# Editing a nanobody against a Saganbacteria DUF4911 protein

The target, a DUF4911 domain-containing protein from Saganbacteria: MKNSIDYYIKVPAKDIHFWCPFFEAFEGMLVLRTPNPPEGEIGILHISVSPDFKEQFEGEVKKHGLEFTNI

The starting binder, a 119-residue nanobody: EVQLVESGGGLVQPGGSLRLSCAASGRPISTYSVGWFRQAPGQEREFVALISSSGDRTDYSDSAKGRFTISRDNAKNTVYLQMNSLKPEDTGVYFCAAAGYDDGGRVYWGQGTQVTVSS

This is the structural model for those sequences.
Amino acid sequence: MKNSIDYYIKVPAKDIHFWCPFFEAFEGMLVLRTPNPPEGEIGILHISVSPDFKEQFEGEVKKHGLEFTNI
Amino acid sequence: EVQLVESGGGLVQPGGSLRLSCAASGRPISTYSVGWFRQAPGQEREFVALISSSGDRTDYSDSAKGRFTISRDNAKNTVYLQMNSLKPEDTGVYFCAAAGYDDGGRVYWGQGTQVTVSS
């Protein structure tokens, strides 16, 4: 069963080169569904997270000062 | 807030080694996750290596695995990239970047240091 939880994280567009590999390193626990080229000063990371990794993922987001957003 | 200065780049022959340093000032580097990135002329900036703020997670690009090692010395407020078995394809400007605690996803980038691998 593939019951993932979708998160959207707003980051400065100039910093996407850092955040994409940062999240991609969690192989098997999440899938980064974006990178789309950013179209302004703000980039959106779309990350699908397995339920078993939910708390660890949210902890990483908070630890790095990232904020969830809606599209 | 934190400032990063890279050093240790230079001209080296294929098969050679270099150690890059990313010296931080303003804040302890221990509070940040730090990555190394590189950019060749006409190419997009690409990921090389990352060390987590705790130091217990390191990650490498496929091209860096087995040749490069990222490390951190918190007492010297510095992150290193040891590069061995260098190839011409490793040529580019190497940047360190730090991201961390309570900065709204802001990443602090250094100015870069040039690495040239050529005979």

The site is mostly helical. Target residues F18, W19, P21, F22, A25 and F26 form a hydrophobic surface, accompanied by acidic D15, E24 and E27, and by K63 and H64. The starting nanobody meets it with all three CDR loops and part of its framework. Numbering is sequential along each chain.

None of these binders was made or tested, so all structures and outcomes are predictions. Each variant is built from, and compared with, the best design so far, called the baseline.

## 1. G35L+G100K+G105K+V107L

Does this variant hold the target more tightly?

Prediction: Seemingly not; its grip loosens greatly.

In the baseline, binder V107 rests against target D15, F18 and W19, while binder G105 makes backbone hydrogen bonds to target W19 and G65. The variant yields no reliable complex. Replacing three glycines may crowd the interface, but no single edit can be blamed.

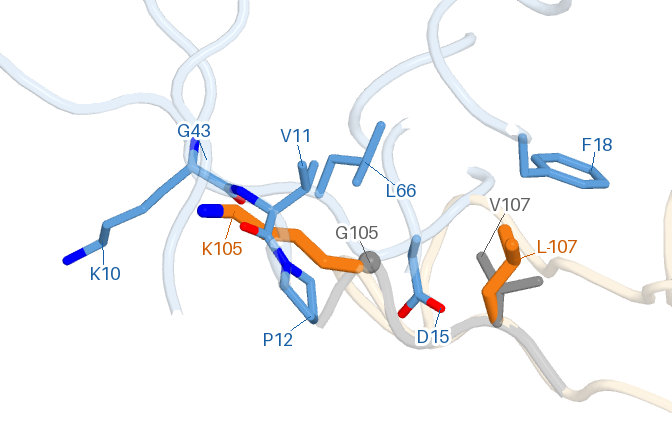
V107L and G105K overlaid on the baseline complex near target P12, D15 and F18, with old side chains gray, new ones orange and target residues blue. Here and below, any dashes link polar atoms that lie close in one sampled model; only those that persist from model to model count as bonds in the text.

## 2. G35N

Is G35N an upgrade or a downgrade?

Prediction: A downgrade.

This CDR1 glycine only grazes target F18, whereas asparagine packs against it and hydrogen-bonds to its backbone. However, binder L50 loses target F22, and binder W109 loses target D15. Making room for a side chain may disturb the surrounding fit.

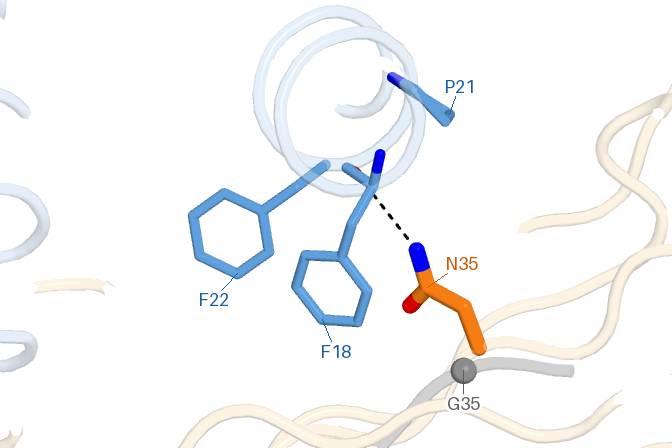
G35N beside target F18, P21 and F22.

## 3. D59R

Is the D59R variant a better binder than the baseline?

Prediction: Yes, and it becomes the baseline.

In CDR2, aspartate lies against target A25. Arginine keeps that contact and forms salt bridges with target E24 and E27. Matching this acidic patch with a positive charge probably outweighs the lost hydrogen bond from binder W109 to target D15.

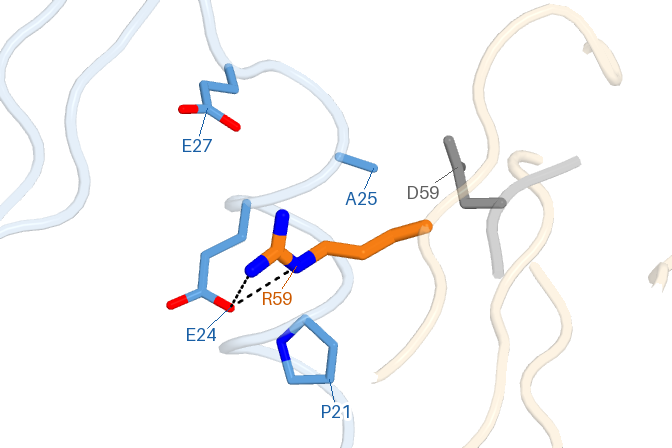
D59R beside target E24, A25 and E27.

## 4. G104S

Does G104S tend to improve or spoil binding?

Prediction: It seems to do neither, so glycine stays.

Either residue at this CDR3 position merely brushes target H64 and G65. Binder Y101 gains packing on target H64, while binder S33 loses its hydrogen bond there and CDR2 sheds contacts. These changes may roughly cancel.

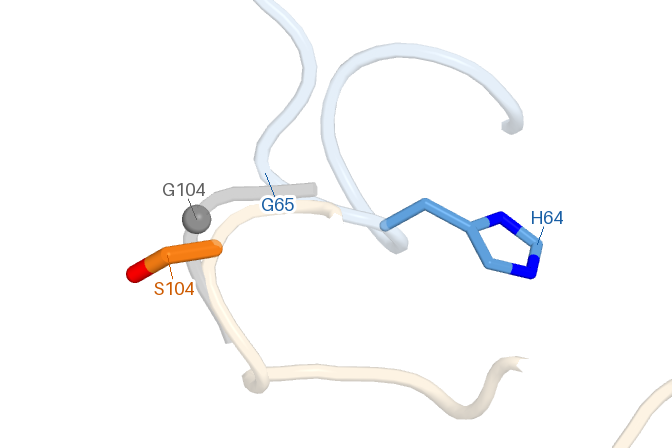
G104S beside target H64 and G65.

## 5. R57Y+R59H+G100H+G105V

Do these edits tighten the nanobody's hold?

Prediction: Seemingly not; it weakens sharply.

Binder Y57 and H59 both settle on target A25, giving up packing on target F26 and M29 and the salt bridges. In CDR3, V105 trades backbone hydrogen bonds for contact with target P12 and L66, while binder H100 finds no stable partner. The CDR2 losses are a plausible cause, though not isolated.

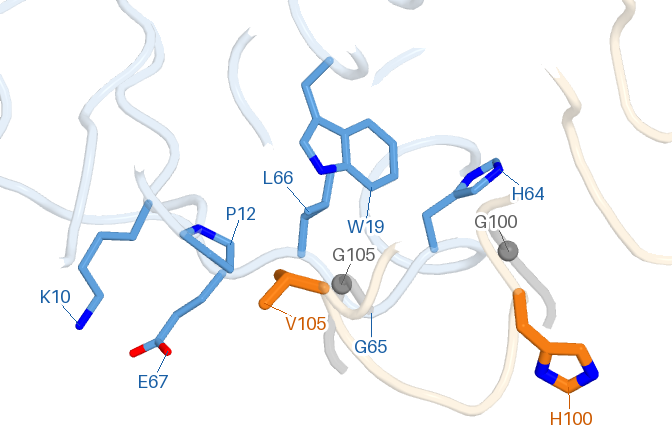
G105V and G100H near target P12, H64 and L66.

## 6. S33T+R57Y+R59Q+G105K

Is this combination a step up or down for binding?

Prediction: A step down.

Binder T33 adds packing on target F18, and binder K105 pairs with target E67. Meanwhile, binder Q59 exchanges the salt bridges for a hydrogen bond to target A25's backbone, and binder Y57 hardly reaches target F26. The gains apparently fail to cover the losses.

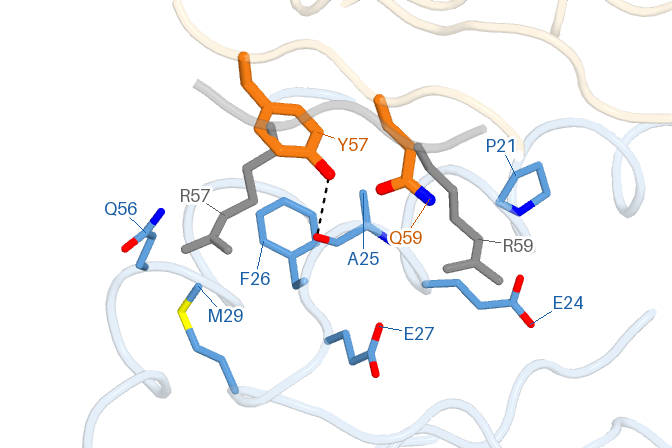
R59Q and R57Y near target E24, A25, F26 and E27.

## 7. L50K

Does L50K make a better binder than the baseline?

Prediction: No, a far poorer one.

This CDR2 leucine sits against target F18 and F22. With lysine, no convincing binding arrangement emerges, probably because burying a charge against those nonpolar rings is costly.

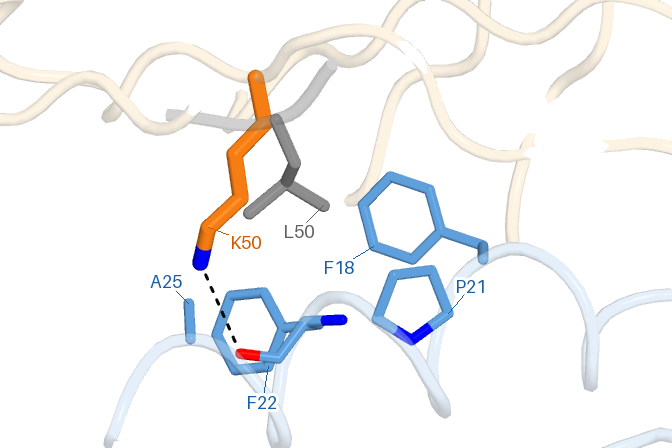
L50K near target F18, P21 and F22.

## 8. S33I

Does S33I help or harm binding?

Prediction: Apparently neither, so serine stays.

In CDR1, serine touches target F22 and hydrogen-bonds to target H64. Isoleucine replaces that bond with broader packing across target F18, W19, F22 and H64. Hydrogen bonds appear elsewhere, but binder R59 loses its bridge to target E27, suggesting an even trade.

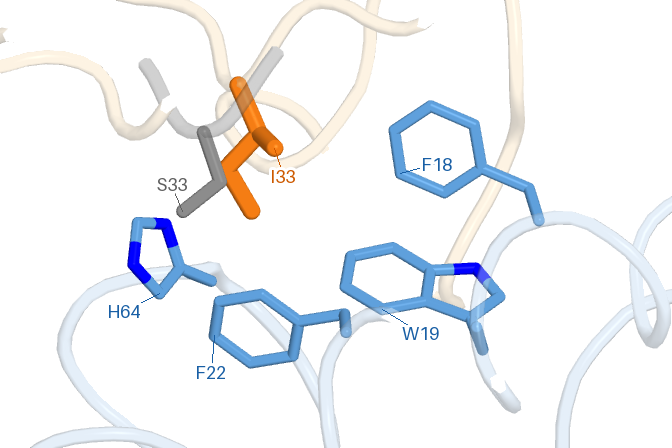
S33I among target F18, W19, F22 and H64.

## 9. R57T

Does the R57T variant grip more firmly?

Prediction: Seemingly not; its grip loosens.

This CDR2 arginine lies against target F26 and M29. Threonine makes no lasting contact, probably because it is too short. Binder R59 also loses its bridge to target E27.

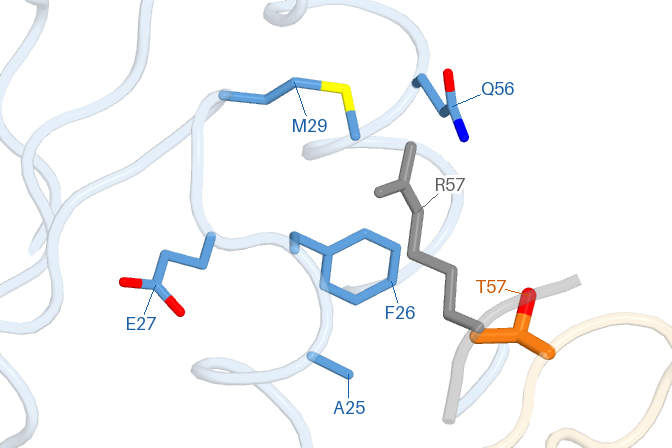
R57T near target F26, E27 and M29.

## 10. V34F+R57G+T58E+G100H

Is this variant an upgrade or a downgrade?

Prediction: A downgrade.

Binder positions 34, 58 and 100 have only glancing contacts beforehand and gain nothing, while G57 abandons target F26 and M29. The nanobody shifts, and its R59 separates from target E24. Which edit drives the shift is unclear.

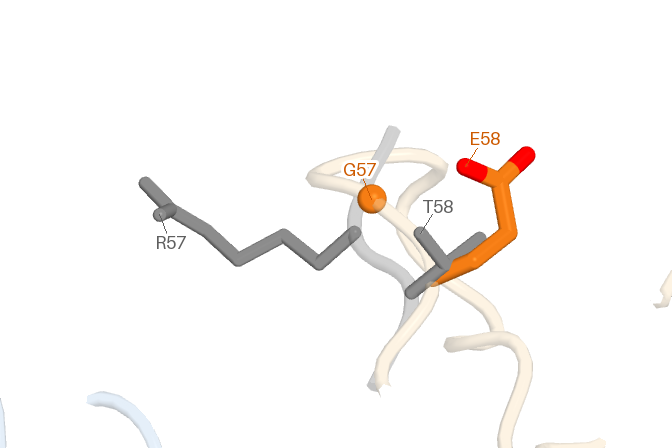
R57G and T58E, with the old binder overlaid on the new arrangement and no target residue close enough to draw.

## 11. R57H

Is the R57H version a better binder than the baseline?

Prediction: Yes, and it joins D59R in the baseline.

Histidine keeps the contact with target F26 and touches target A25 instead of M29. A compact ring may suit this nonpolar patch better than flexible arginine. Not every ring fits alike: tyrosine, tried only alongside other edits, largely misses target F26.

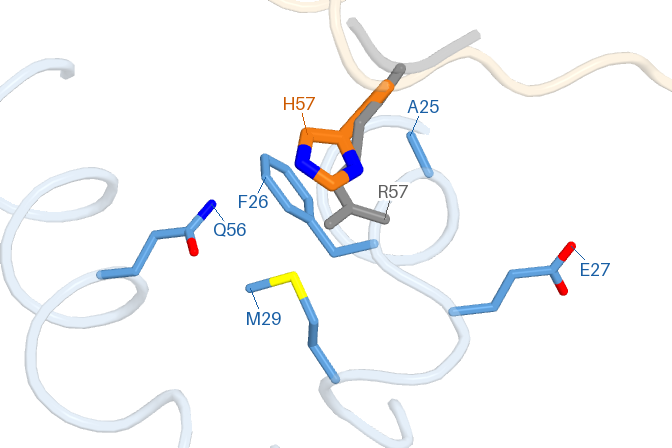
R57H beside target A25, F26 and M29.

## 12. L50G

Does L50G tend to improve or spoil binding?

Prediction: It tends to spoil it severely.

Glycine removes leucine's packing on target F18 and F22, and binder H57 loses target A25 and F26. New CDR3 backbone hydrogen bonds do not compensate. Together with L50K, this suggests that position 50 needs hydrophobic bulk.

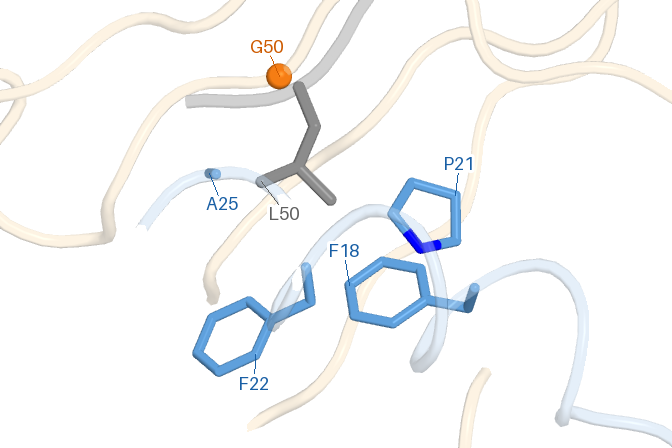
L50G near target F18, F22 and A25.

## 13. R59S+G100N+G104H+V107F

Does this variant hold on more tightly?

Prediction: Seemingly not; its hold is far weaker.

No dependable complex emerges. The edits remove the arginine paired with target E24, replace two lightly engaged CDR3 glycines, and enlarge the valine facing target D15, F18 and W19. Lost charge pairing and crowding could both contribute.

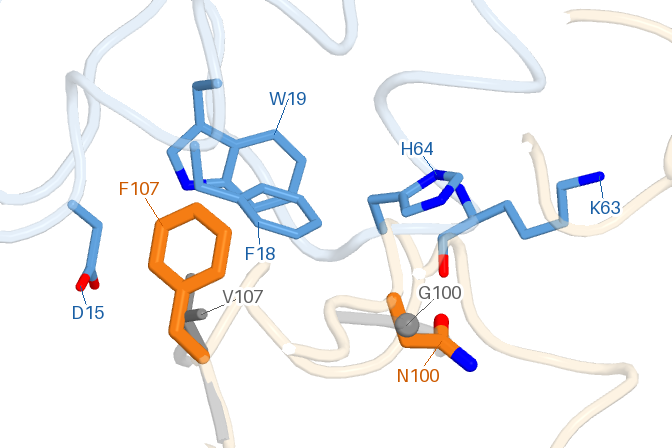
V107F and G100N overlaid on the baseline complex near target D15, F18, W19 and H64.

## 14. G35D

Is G35D a step up or down for binding?

Prediction: A large step down.

Aspartate puts a charge where glycine just reaches target F18, and the binder can no longer be placed with confidence. Similarly sized asparagine does less harm, so charge burial may compound the crowding.

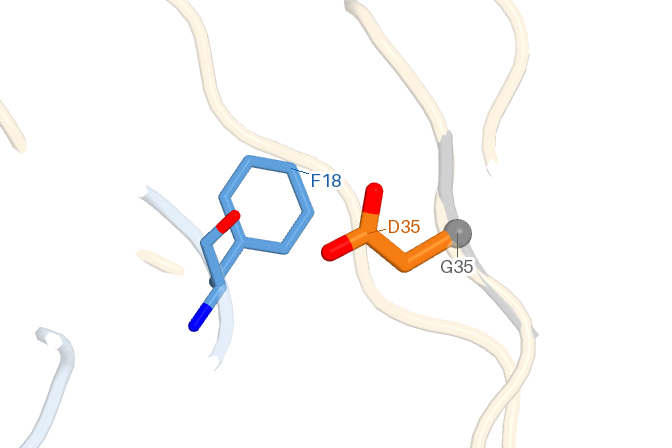
G35D overlaid on the baseline complex beside target F18.

## 15. A99S+Y101P+G105D+V107I

Do these CDR3 edits make a better binder?

Prediction: Yes, and all four enter the baseline.

Binder S99 and I107 preserve packing on target F18 and W19. Binder P101 and D105 give up backbone hydrogen bonds to target K63 and H64, with the aspartate now meeting target P12. Binder S33 and R59 gain packing on target H64 and P21, respectively. Proline may stiffen the loop and isoleucine may fill space better, but the credit belongs to the set.

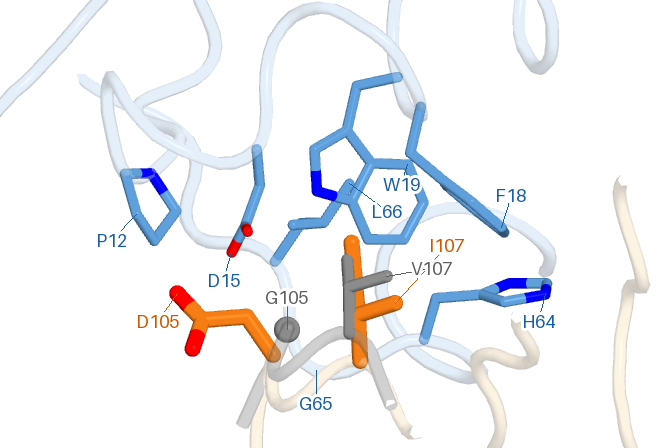
G105D and V107I near target P12, D15, F18 and W19.

## 16. G104A

Does G104A help or harm binding?

Prediction: It tends to harm it, so glycine stays.

Alanine loses this CDR3 glycine's faint contact with target H64 and G65. That hardly explains the result, especially as serine is tolerated here in an earlier version of the loop.

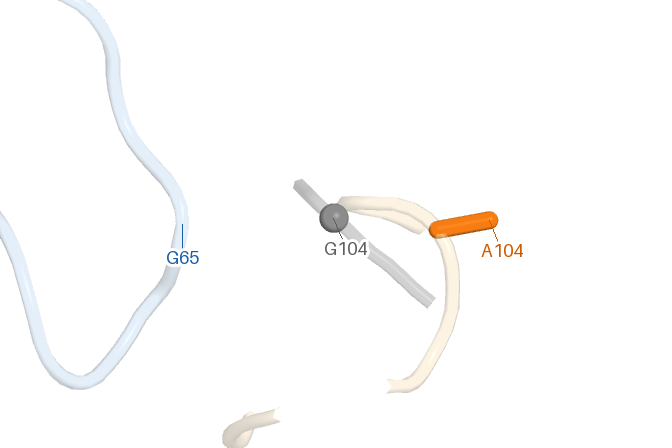
G104A near target G65.

## The resulting design

The best design comes from variant 15, carries R57H+D59R+A99S+Y101P+G105D+V107I, and is predicted to bind far better than the start, with a confidently modelled interface.

Its sequence: EVQLVESGGGLVQPGGSLRLSCAASGRPISTYSVGWFRQAPGQEREFVALISSSGDHTRYSDSAKGRFTISRDNAKNTVYLQMNSLKPEDTGVYFCAASGPDDGDRIYWGQGTQVTVSS

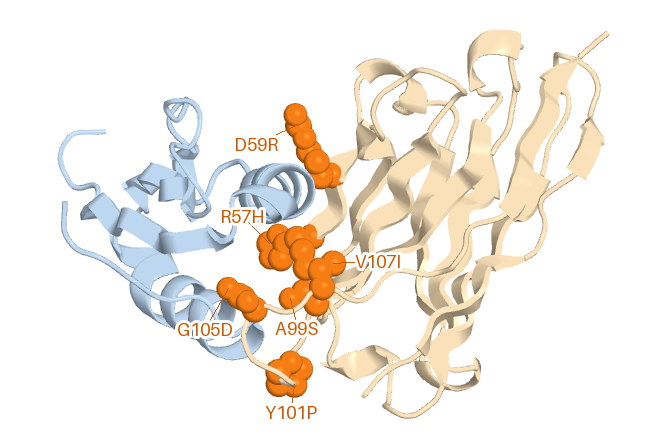
The whole final complex, with the target pale blue, the binder pale orange and side chains that differ from the start as orange spheres.

## What this target wants

The predictions favor a largely hydrophobic cover over target F18, W19, P21 and F22, supplied by binder F37, F47, L50, A97 and I107, with small S99 alongside. The evidence is clearest for L50, where both adding charge and removing the side chain are very costly.

In CDR2, they favor arginine at 59, facing target E24 and E27, and histidine at 57, lying against target A25 and F26. Binder position 33 accepts either hydrogen-bonding serine or nonpolar isoleucine. Position 107 accommodates valine or isoleucine; leucine and phenylalanine appear only in poorly faring combinations.

The predictions argue against replacing binder G35, shortening residue 57 until it misses the target, or putting alanine at 104 in the final loop. Extra hydrogen bonds offer little predicted benefit when the packing on the target's aromatic rings is lost.